Designing a minibinder against a bacterial hemerythrin

The target is a bacterial hemerythrin, a member of a family of helical proteins with a di-iron center.

Target sequence: MYEKITPRSNPMPYFQWTGSLVIGIKTIDDQHKQLVEMLNNLNDTMEQSGQCPAPELVDRLKTYAAEHFHVEEGYMQAFAYPEFEAHKKEHEAFCDVVLSLGNSCADGSAHPAELLEFLKSWLTNHILDVDMKMGRFLEDHL

The binder is a helical minibinder of 89 residues.

Starting sequence: NEEEEEEKEFLRDVLENVEFIYDAIREGKFDEDVKEKLELLEKLMTREPFIFYKIIIRNALRDFEEGEIEDVLEKLSEAIKVLKAMLKQ

Predicted structure:
Amino acid sequence: MYEKITPRSNPMPYFQWTGSLVIGIKTIDDQHKQLVEMLNNLNDTMEQSGQCPAPELVDRLKTYAAEHFHVEEGYMQAFAYPEFEAHKKEHEAFCDVVLSLGNSCADGSAHPAELLEFLKSWLTNHILDVDMKMGRFLEDHL
Amino acid sequence: NEEEEEEKEFLRDVLENVEFIYDAIREGKFDEDVKEKLELLEKLMTREPFIFYKIIIRNALRDFEEGEIEDVLEKLSEAIKVLKAMLKQ
């Protein structure tokens, strides 16, 4: 179980949650909020240390994301979502890139910000495009 | 195909239990007995294809611990709809 993170002292979080990110499926929306909180925590630790986030924190995010993707894929399979395979490939590609960037960050071959910028950009685009299409489809079946 | 039928039988049992818990909470029984039933259900789901439901119930249990009654009901409703869809396949 992931522990609740202490509220930020900075009023402007690195990734700001907005209502435009809501897709309309409670379990998925809560998981998206949790991923945003985990990303902000990773960013906070990097800003405080000037170093890559601890590998354990990156691993927690990767594990949670995989669990979250499993939930999305389960919804898509249960209702025969036509774009399931393409959506699943995006989940697989995310996992591969996070592993590669995490390793490059830890060994010093990549700047700490590269991992965080990838995570923010990927999550934003995935929710607003691919997940939103899934949510509109599922809304007709849930 | 015998394995598929056994999985459907288990899912029917899960559906009945989730519906019972959902109804109990809607009737105002938001207590430790209901929480323990959810905990037992979550622990029984140890393998594919049941992990999806395990995760949803775990998320509902977190809401239960936080006193978020409507969030619990919404997630259980989601699980019920998925269970019914899977049992029709």

The site on the target is mostly helical. It includes a polar stretch (K26, T27, D30 and Q31), a helical face running from E67 through H70, V71, G74 and Y75 to A78 and F79, and the end of the chain at H141 and L142. The binder meets it with its third and fourth helices. All structures and binding effects described here come from prediction, and none has been measured. Each mutant carries one substitution and is compared with the working design, the best sequence found up to that point.

Mutant 1. We begin with I to A at position 55, in the binder's third helix, where isoleucine lies against target E67, H70 and V71. For this mutant, the interface is predicted to bind far worse. Alanine reaches only E67. A methyl group is probably too small to cover the nonpolar surface that the branched side chain buries, and the working design keeps I55.

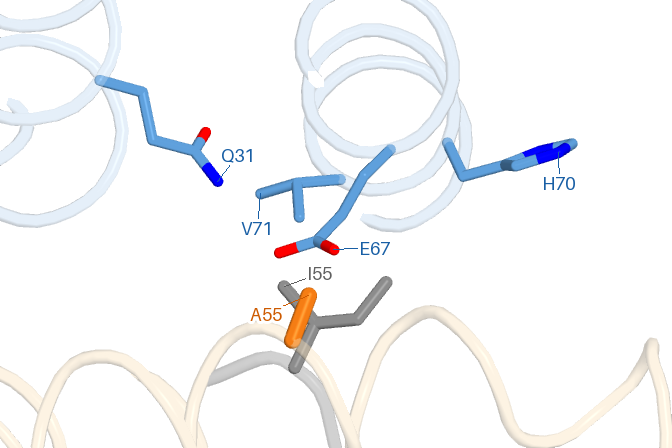
I to A at binder position 55 with target E67, H70 and V71, the old side chain in gray, the new one in orange and target residues in blue. Each close-up shows one of several predicted models, with close polar atoms joined by dashes; the text follows the consensus of the predictions, so the two can differ.

Mutant 2. The substitution is E to Q at position 78, in the fourth helix. The glutamate forms hydrogen bonds to the backbone of target K26 and T27, and to the side chains of T27 and Y75. Once glutamine is introduced, the binder is expected to be much weaker. Only the bond to Y75 survives. The two residues are nearly the same size, so chemistry is the likely cause: a carboxylate accepts hydrogen bonds at both oxygens, while an amide turns one of those acceptors into a donor and loses the charge. E78 stays.

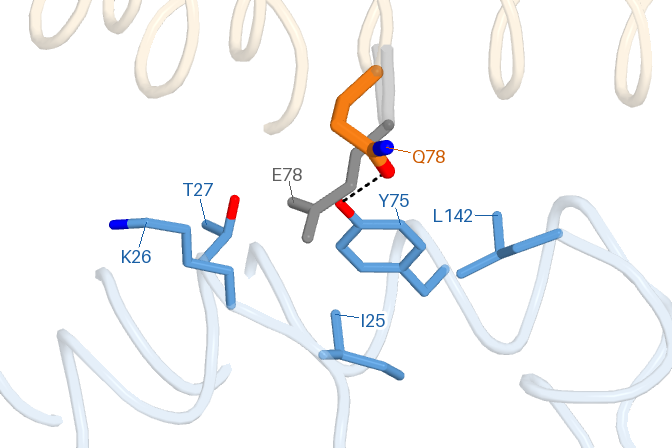
E to Q at binder position 78, with target K26, T27 and Y75.

Mutant 3. Next is D to Y at position 63, in the third helix, where the aspartate sits close to the like charge of target D30. For the binder carrying tyrosine, the modelled association is strongly disfavored relative to the working design. Y63 finds no steady partner. Binder K75 gains a hydrogen bond to target T27, but binder D71 loses its contact and salt bridge with K26, and I55 loses H70. The bulky ring may shift how the binder sits, at a cost greater than any relief from repulsion. D63 is retained.

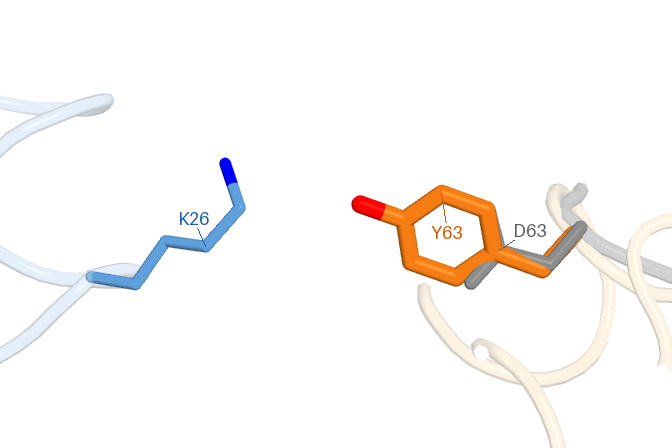
D to Y at binder position 63 with target K26, the old binder laid onto the new pose.

Mutant 4. Consider K to H at position 75, in the fourth helix. The lysine rests against target K26 and T27 and forms a salt bridge with D30. Against the working design, this mutant loses heavily on predicted affinity. Histidine still touches both K26 and T27 and makes a hydrogen bond to T27, but the salt bridge is gone, as is the contact of binder I55 with H70. A shorter, mostly neutral side chain seems a poor partner for D30, so K75 remains.

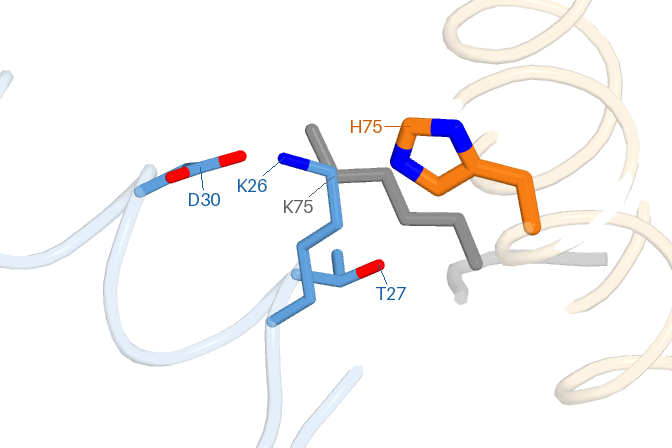
K to H at binder position 75, with target K26, T27 and D30.

Mutant 5. The substitution is D to Q at position 71, also in the fourth helix. This aspartate touches target K26 and forms a salt bridge with it, while lying near the like charge of D30. The computed change in binding is a large decrease. Glutamine keeps the contact with K26, but removing the charge ends both the attraction and the repulsion. The attraction appears to be worth more, and D71 stays.

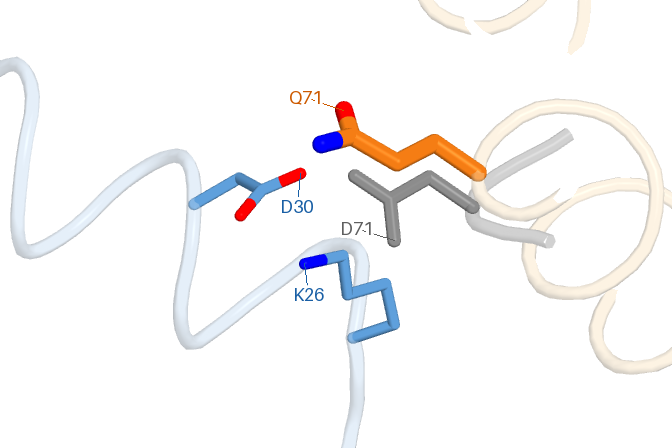
D to Q at binder position 71, with target K26 and D30.

Mutant 6. We turn to Q to M at position 89, the binder's last residue, which makes a hydrogen bond to the backbone of target A78. With methionine in place, the binder is predicted to bind about the same. M89 leans against A78 without the hydrogen bond. At a chain end, where residues tend to be mobile and exposed, one modest contact can plausibly replace another. The working design keeps Q89.

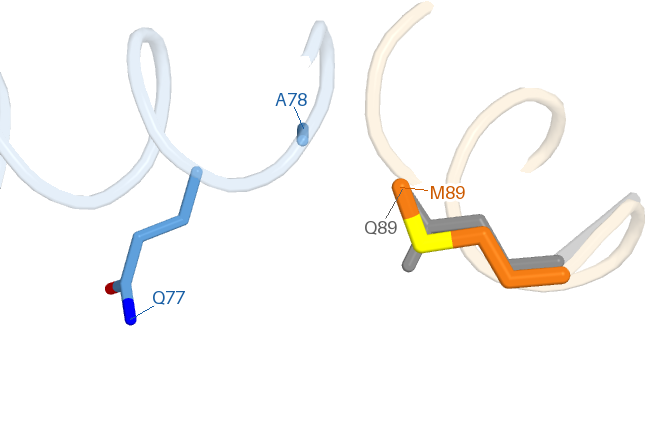
Q to M at binder position 89, with target Q77 and A78.

Mutant 7. Here the substitution is R to L at position 62, in the third helix, where arginine has no lasting contact with the target. For this mutant, the interface is predicted to bind better. Leucine has no lasting contact either, so the contacts do not explain the gain. An indirect effect on the binder's packing or charge is possible but unproven. L62 enters the working design and is present in the mutants that follow.

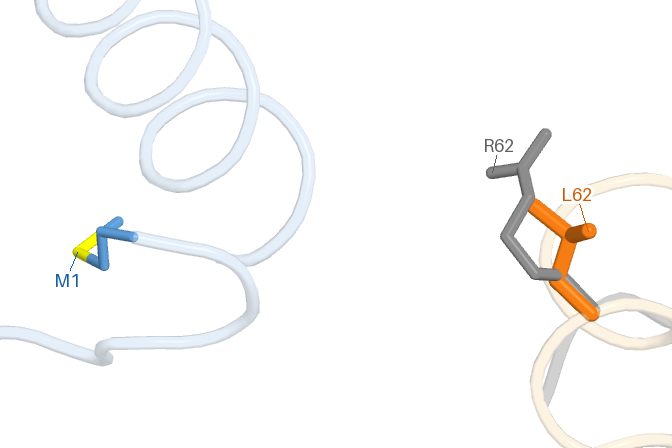
R to L at binder position 62, with target M1.

Mutant 8. Next is K to P at position 75. In the current working design, this lysine touches target K26 and forms the salt bridge with D30. Once proline is introduced, the binder is expected to be far weaker. P75 touches K26 but cannot pair with D30. Binder E78 also loses its bond to the T27 backbone and I55 loses H70, although K81 gains a bond to the L142 backbone and D63 is no longer close to D30. Proline may distort the helix, but the loss it shares with histidine, the salt bridge, suggests that the positive charge matters. K75 is kept.

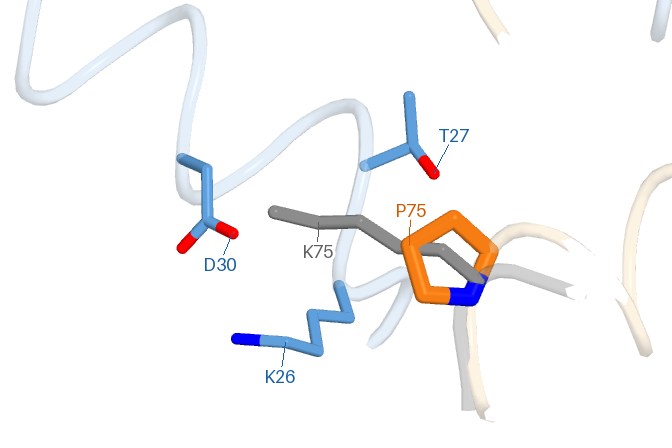
K to P at binder position 75, with target K26, T27 and D30.

Mutant 9. The substitution is F to P at position 52, early in the third helix, where phenylalanine lies across target V71, G74 and Y75. For the binder carrying proline, the modelled association is favored over the working design. P52 sits against H70 and G74. Elsewhere, binder N59 gains a hydrogen bond to target Q31 and K75 gains contact with T27 and D30, while I55 gives up H70 and I56 gives up T27. Proline is usually easier to accommodate near the start of a helix, and its compact nonpolar ring may let the helix settle more favorably over G74, which has no side chain. P52 joins L62 in the working design.

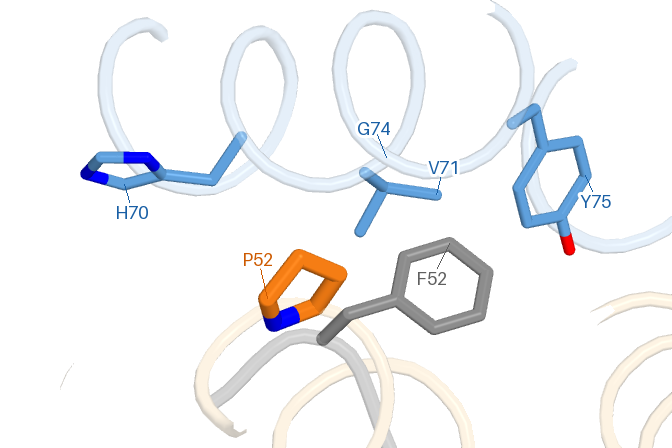
F to P at binder position 52, with target H70, V71, G74 and Y75.

Mutant 10. Consider A to W at position 85, late in the fourth helix, where alanine touches target A78 and F79. Against the working design, this mutant loses on predicted affinity. Tryptophan contacts F79 and H141 and forms a hydrogen bond to the A78 backbone, and binder I55, E78 and V82 pick up contacts too. However, binder Q89 loses its bonds to the backbone of Q77 and A78. The large ring may crowd the end of the helix, a reminder that added contacts need not mean a better fit. A85 stays.

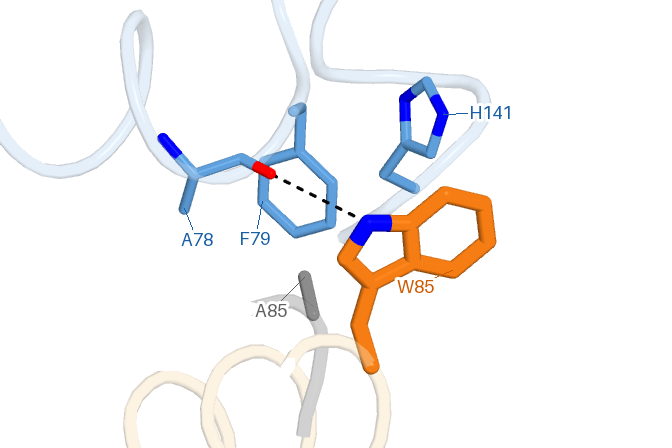
A to W at binder position 85, with target A78, F79 and H141.

Mutant 11. The substitution is E to H at position 78. The glutamate makes its hydrogen bonds to target K26, T27 and Y75, and now also rests against the Y75 side chain. The computed change in binding is a steep decrease. Histidine touches Y75 and L142 but makes none of those bonds. Binder V82 gains F79, while N59 loses its bond to Q31 and K75 loses its close packing with D30. Taken with the glutamine mutant, this suggests that the site needs a carboxylate to accept bonds from the target's backbone and hydroxyl groups. E78 is retained.

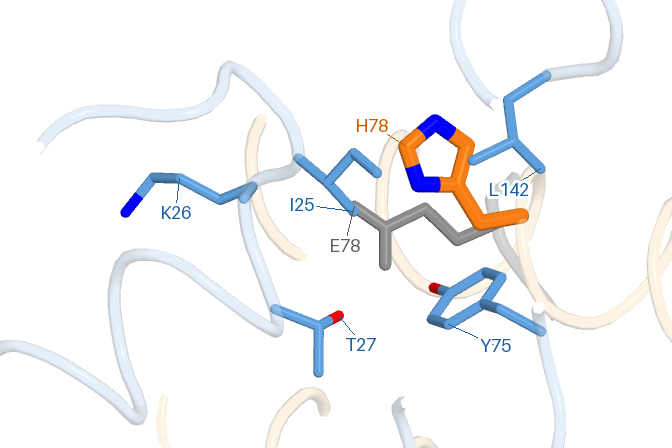
E to H at binder position 78, with target K26, T27, Y75 and L142.

Mutant 12. Next is I to F at position 55, where isoleucine now touches target E67 and V71. With phenylalanine in place, the binder is predicted to bind about equally well. The ring contacts E67 and H70, and binder N59 trades its hydrogen bond to Q31 for a contact with T27. Set beside the alanine mutant, this suggests that the position needs nonpolar bulk but is flexible about shape. With no clear gain, I55 remains.

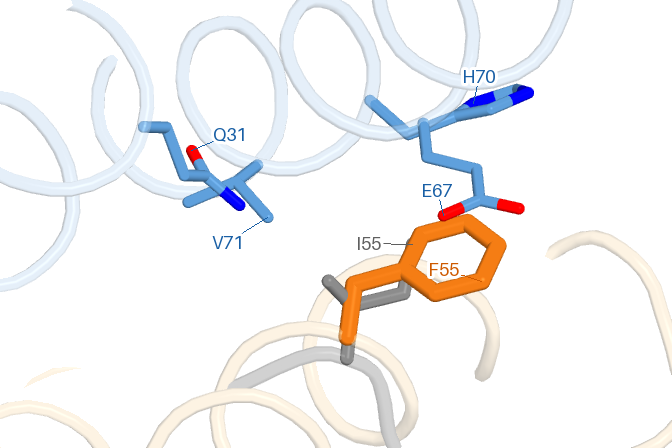
I to F at binder position 55, with target E67, H70 and V71.

Mutant 13. We turn to E to M at position 74, in the fourth helix, where glutamate lies alongside target K26. For this mutant, the interface is predicted to bind essentially no differently. Methionine lies alongside K26 as well. Unlike D71, this glutamate has no salt bridge to lose, so its charge is probably dispensable. The working design keeps E74.

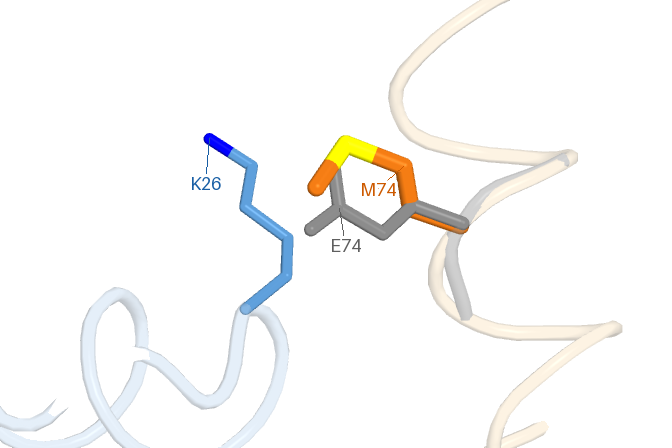
E to M at binder position 74, with target K26.

Mutant 14. The substitution is E to W at position 68, in the loop between the third and fourth helices, where glutamate has no steady contact with the target. Once tryptophan is introduced, the binder is expected to be neither appreciably tighter nor weaker. W68 reaches target Y2 and K4. These lie near the start of the target chain, outside the main site, and may be too exposed or mobile to contribute much. The substitution is not kept.

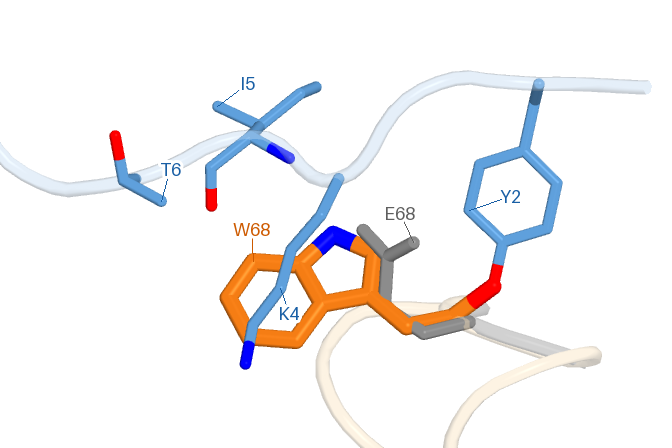
E to W at binder position 68, with target Y2 and K4.

Mutant 15. Consider E to L at position 68, replacing the same unengaged glutamate. For the binder carrying leucine, the modelled association is on par with the working design. Leucine also stays clear of the target, so it presumably has no interface to strengthen or disturb. E68 remains.

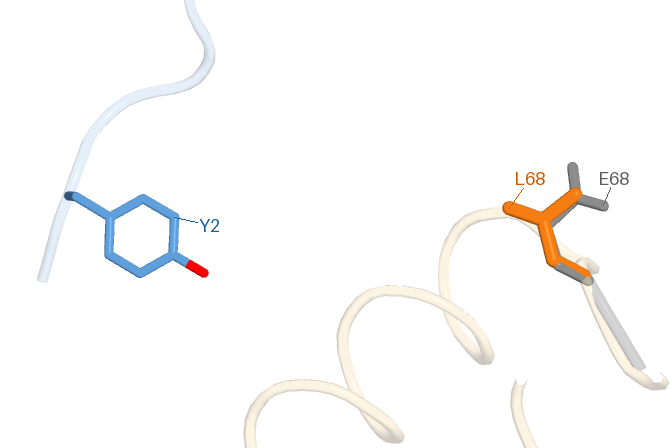
E to L at binder position 68, with target Y2.

Mutant 16. Next is M to I at position 86, near the end of the fourth helix, where methionine touches target A78. Against the working design, this mutant roughly ties on predicted affinity. Isoleucine makes the same contact. Either nonpolar side chain seems able to cover the small A78, and M86 stays.

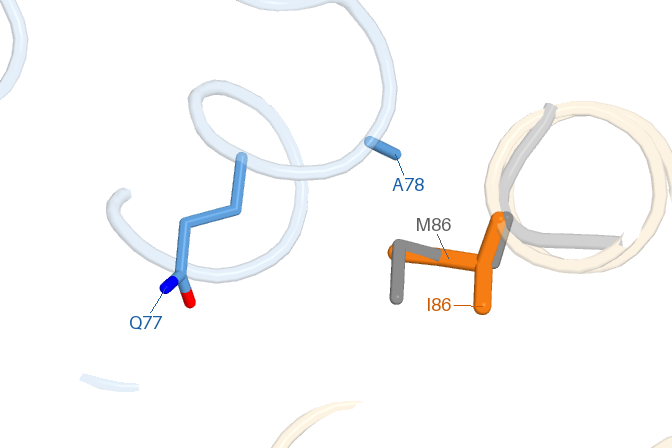
M to I at binder position 86, with target Q77 and A78.

Mutant 17. The substitution is E to D at position 68, which shortens the loop glutamate that has no regular partner on the target. The computed change in binding is negligible. Aspartate has no regular partner either. Aromatic, aliphatic and acidic residues all fare alike here, which suggests that the position contributes little. E68 is kept.

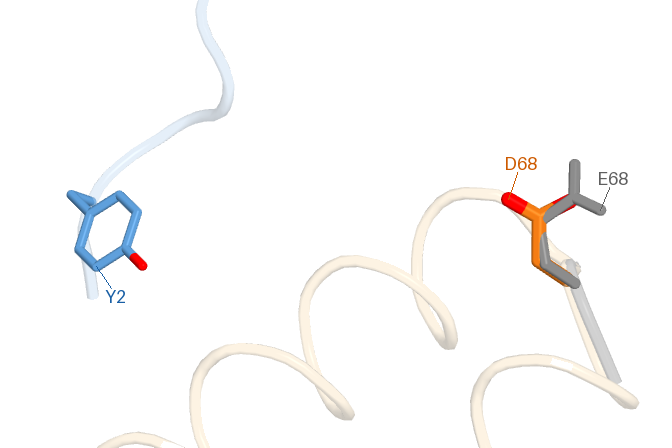
E to D at binder position 68, with target Y2.

Mutant 18. Here the substitution is P to E at position 52, where proline sits against target H70 and G74. With glutamate in place, the binder is predicted to bind far worse. The prediction does not settle on a reliable placement, so no new contacts can be described. Phenylalanine and proline are both nonpolar, and one possible explanation is that a charge is costly to bury against this part of the target. P52 stays.

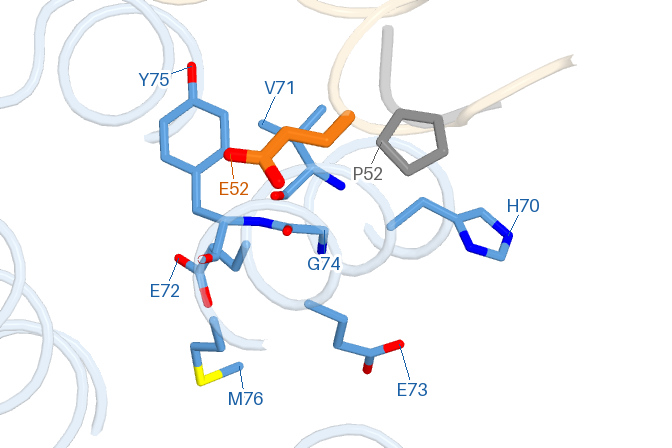
P to E at binder position 52 with target H70, V71, G74 and Y75, the mutant laid onto the earlier design's pose.

The best design overall is mutant 9, which carries R to L at position 62 and F to P at position 52. It is predicted to bind far better than the starting design, and its interface is modelled with confidence.

Final sequence: NEEEEEEKEFLRDVLENVEFIYDAIREGKFDEDVKEKLELLEKLMTREPFIPYKIIIRNALLDFEEGEIEDVLEKLSEAIKVLKAMLKQ

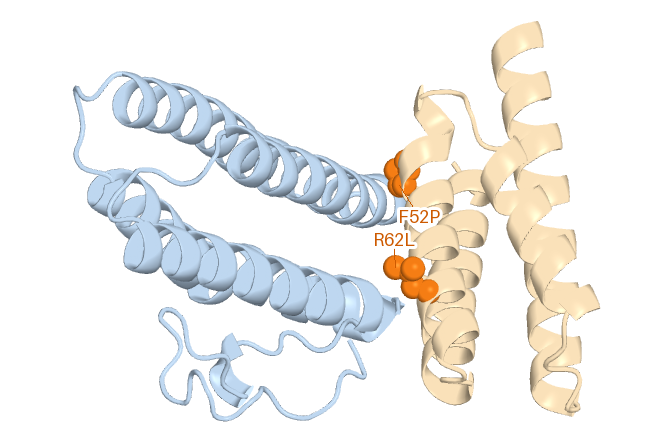
The whole final complex, with the target in pale blue, the binder in pale orange and the side chains that differ from the start as orange spheres.

What does this target want from a binder? At its polar stretch, the predictions favor matched charges and hydrogen bonds from the binder's fourth helix: an acid at 71 for target K26, a lysine at 75 for D30, and a glutamate at 78 for the K26 and T27 backbone and the T27 and Y75 hydroxyls. Along the target face from E67 to Y75, they favor nonpolar residues on the third helix, with a compact proline at 52 and a bulky residue such as isoleucine or phenylalanine at 55. They also favor alanine over tryptophan at 85, beside target A78 and F79, and leucine over arginine at 62, for reasons the contacts do not reveal.

Binder positions 68, 74, 86 and 89 tolerate the substitutions tried, with no predicted gain. The predictions argue against removing the charges at 71, 75 and 78, shrinking 55 to alanine, placing an acid at 52, and introducing a large aromatic ring at 63 or 85.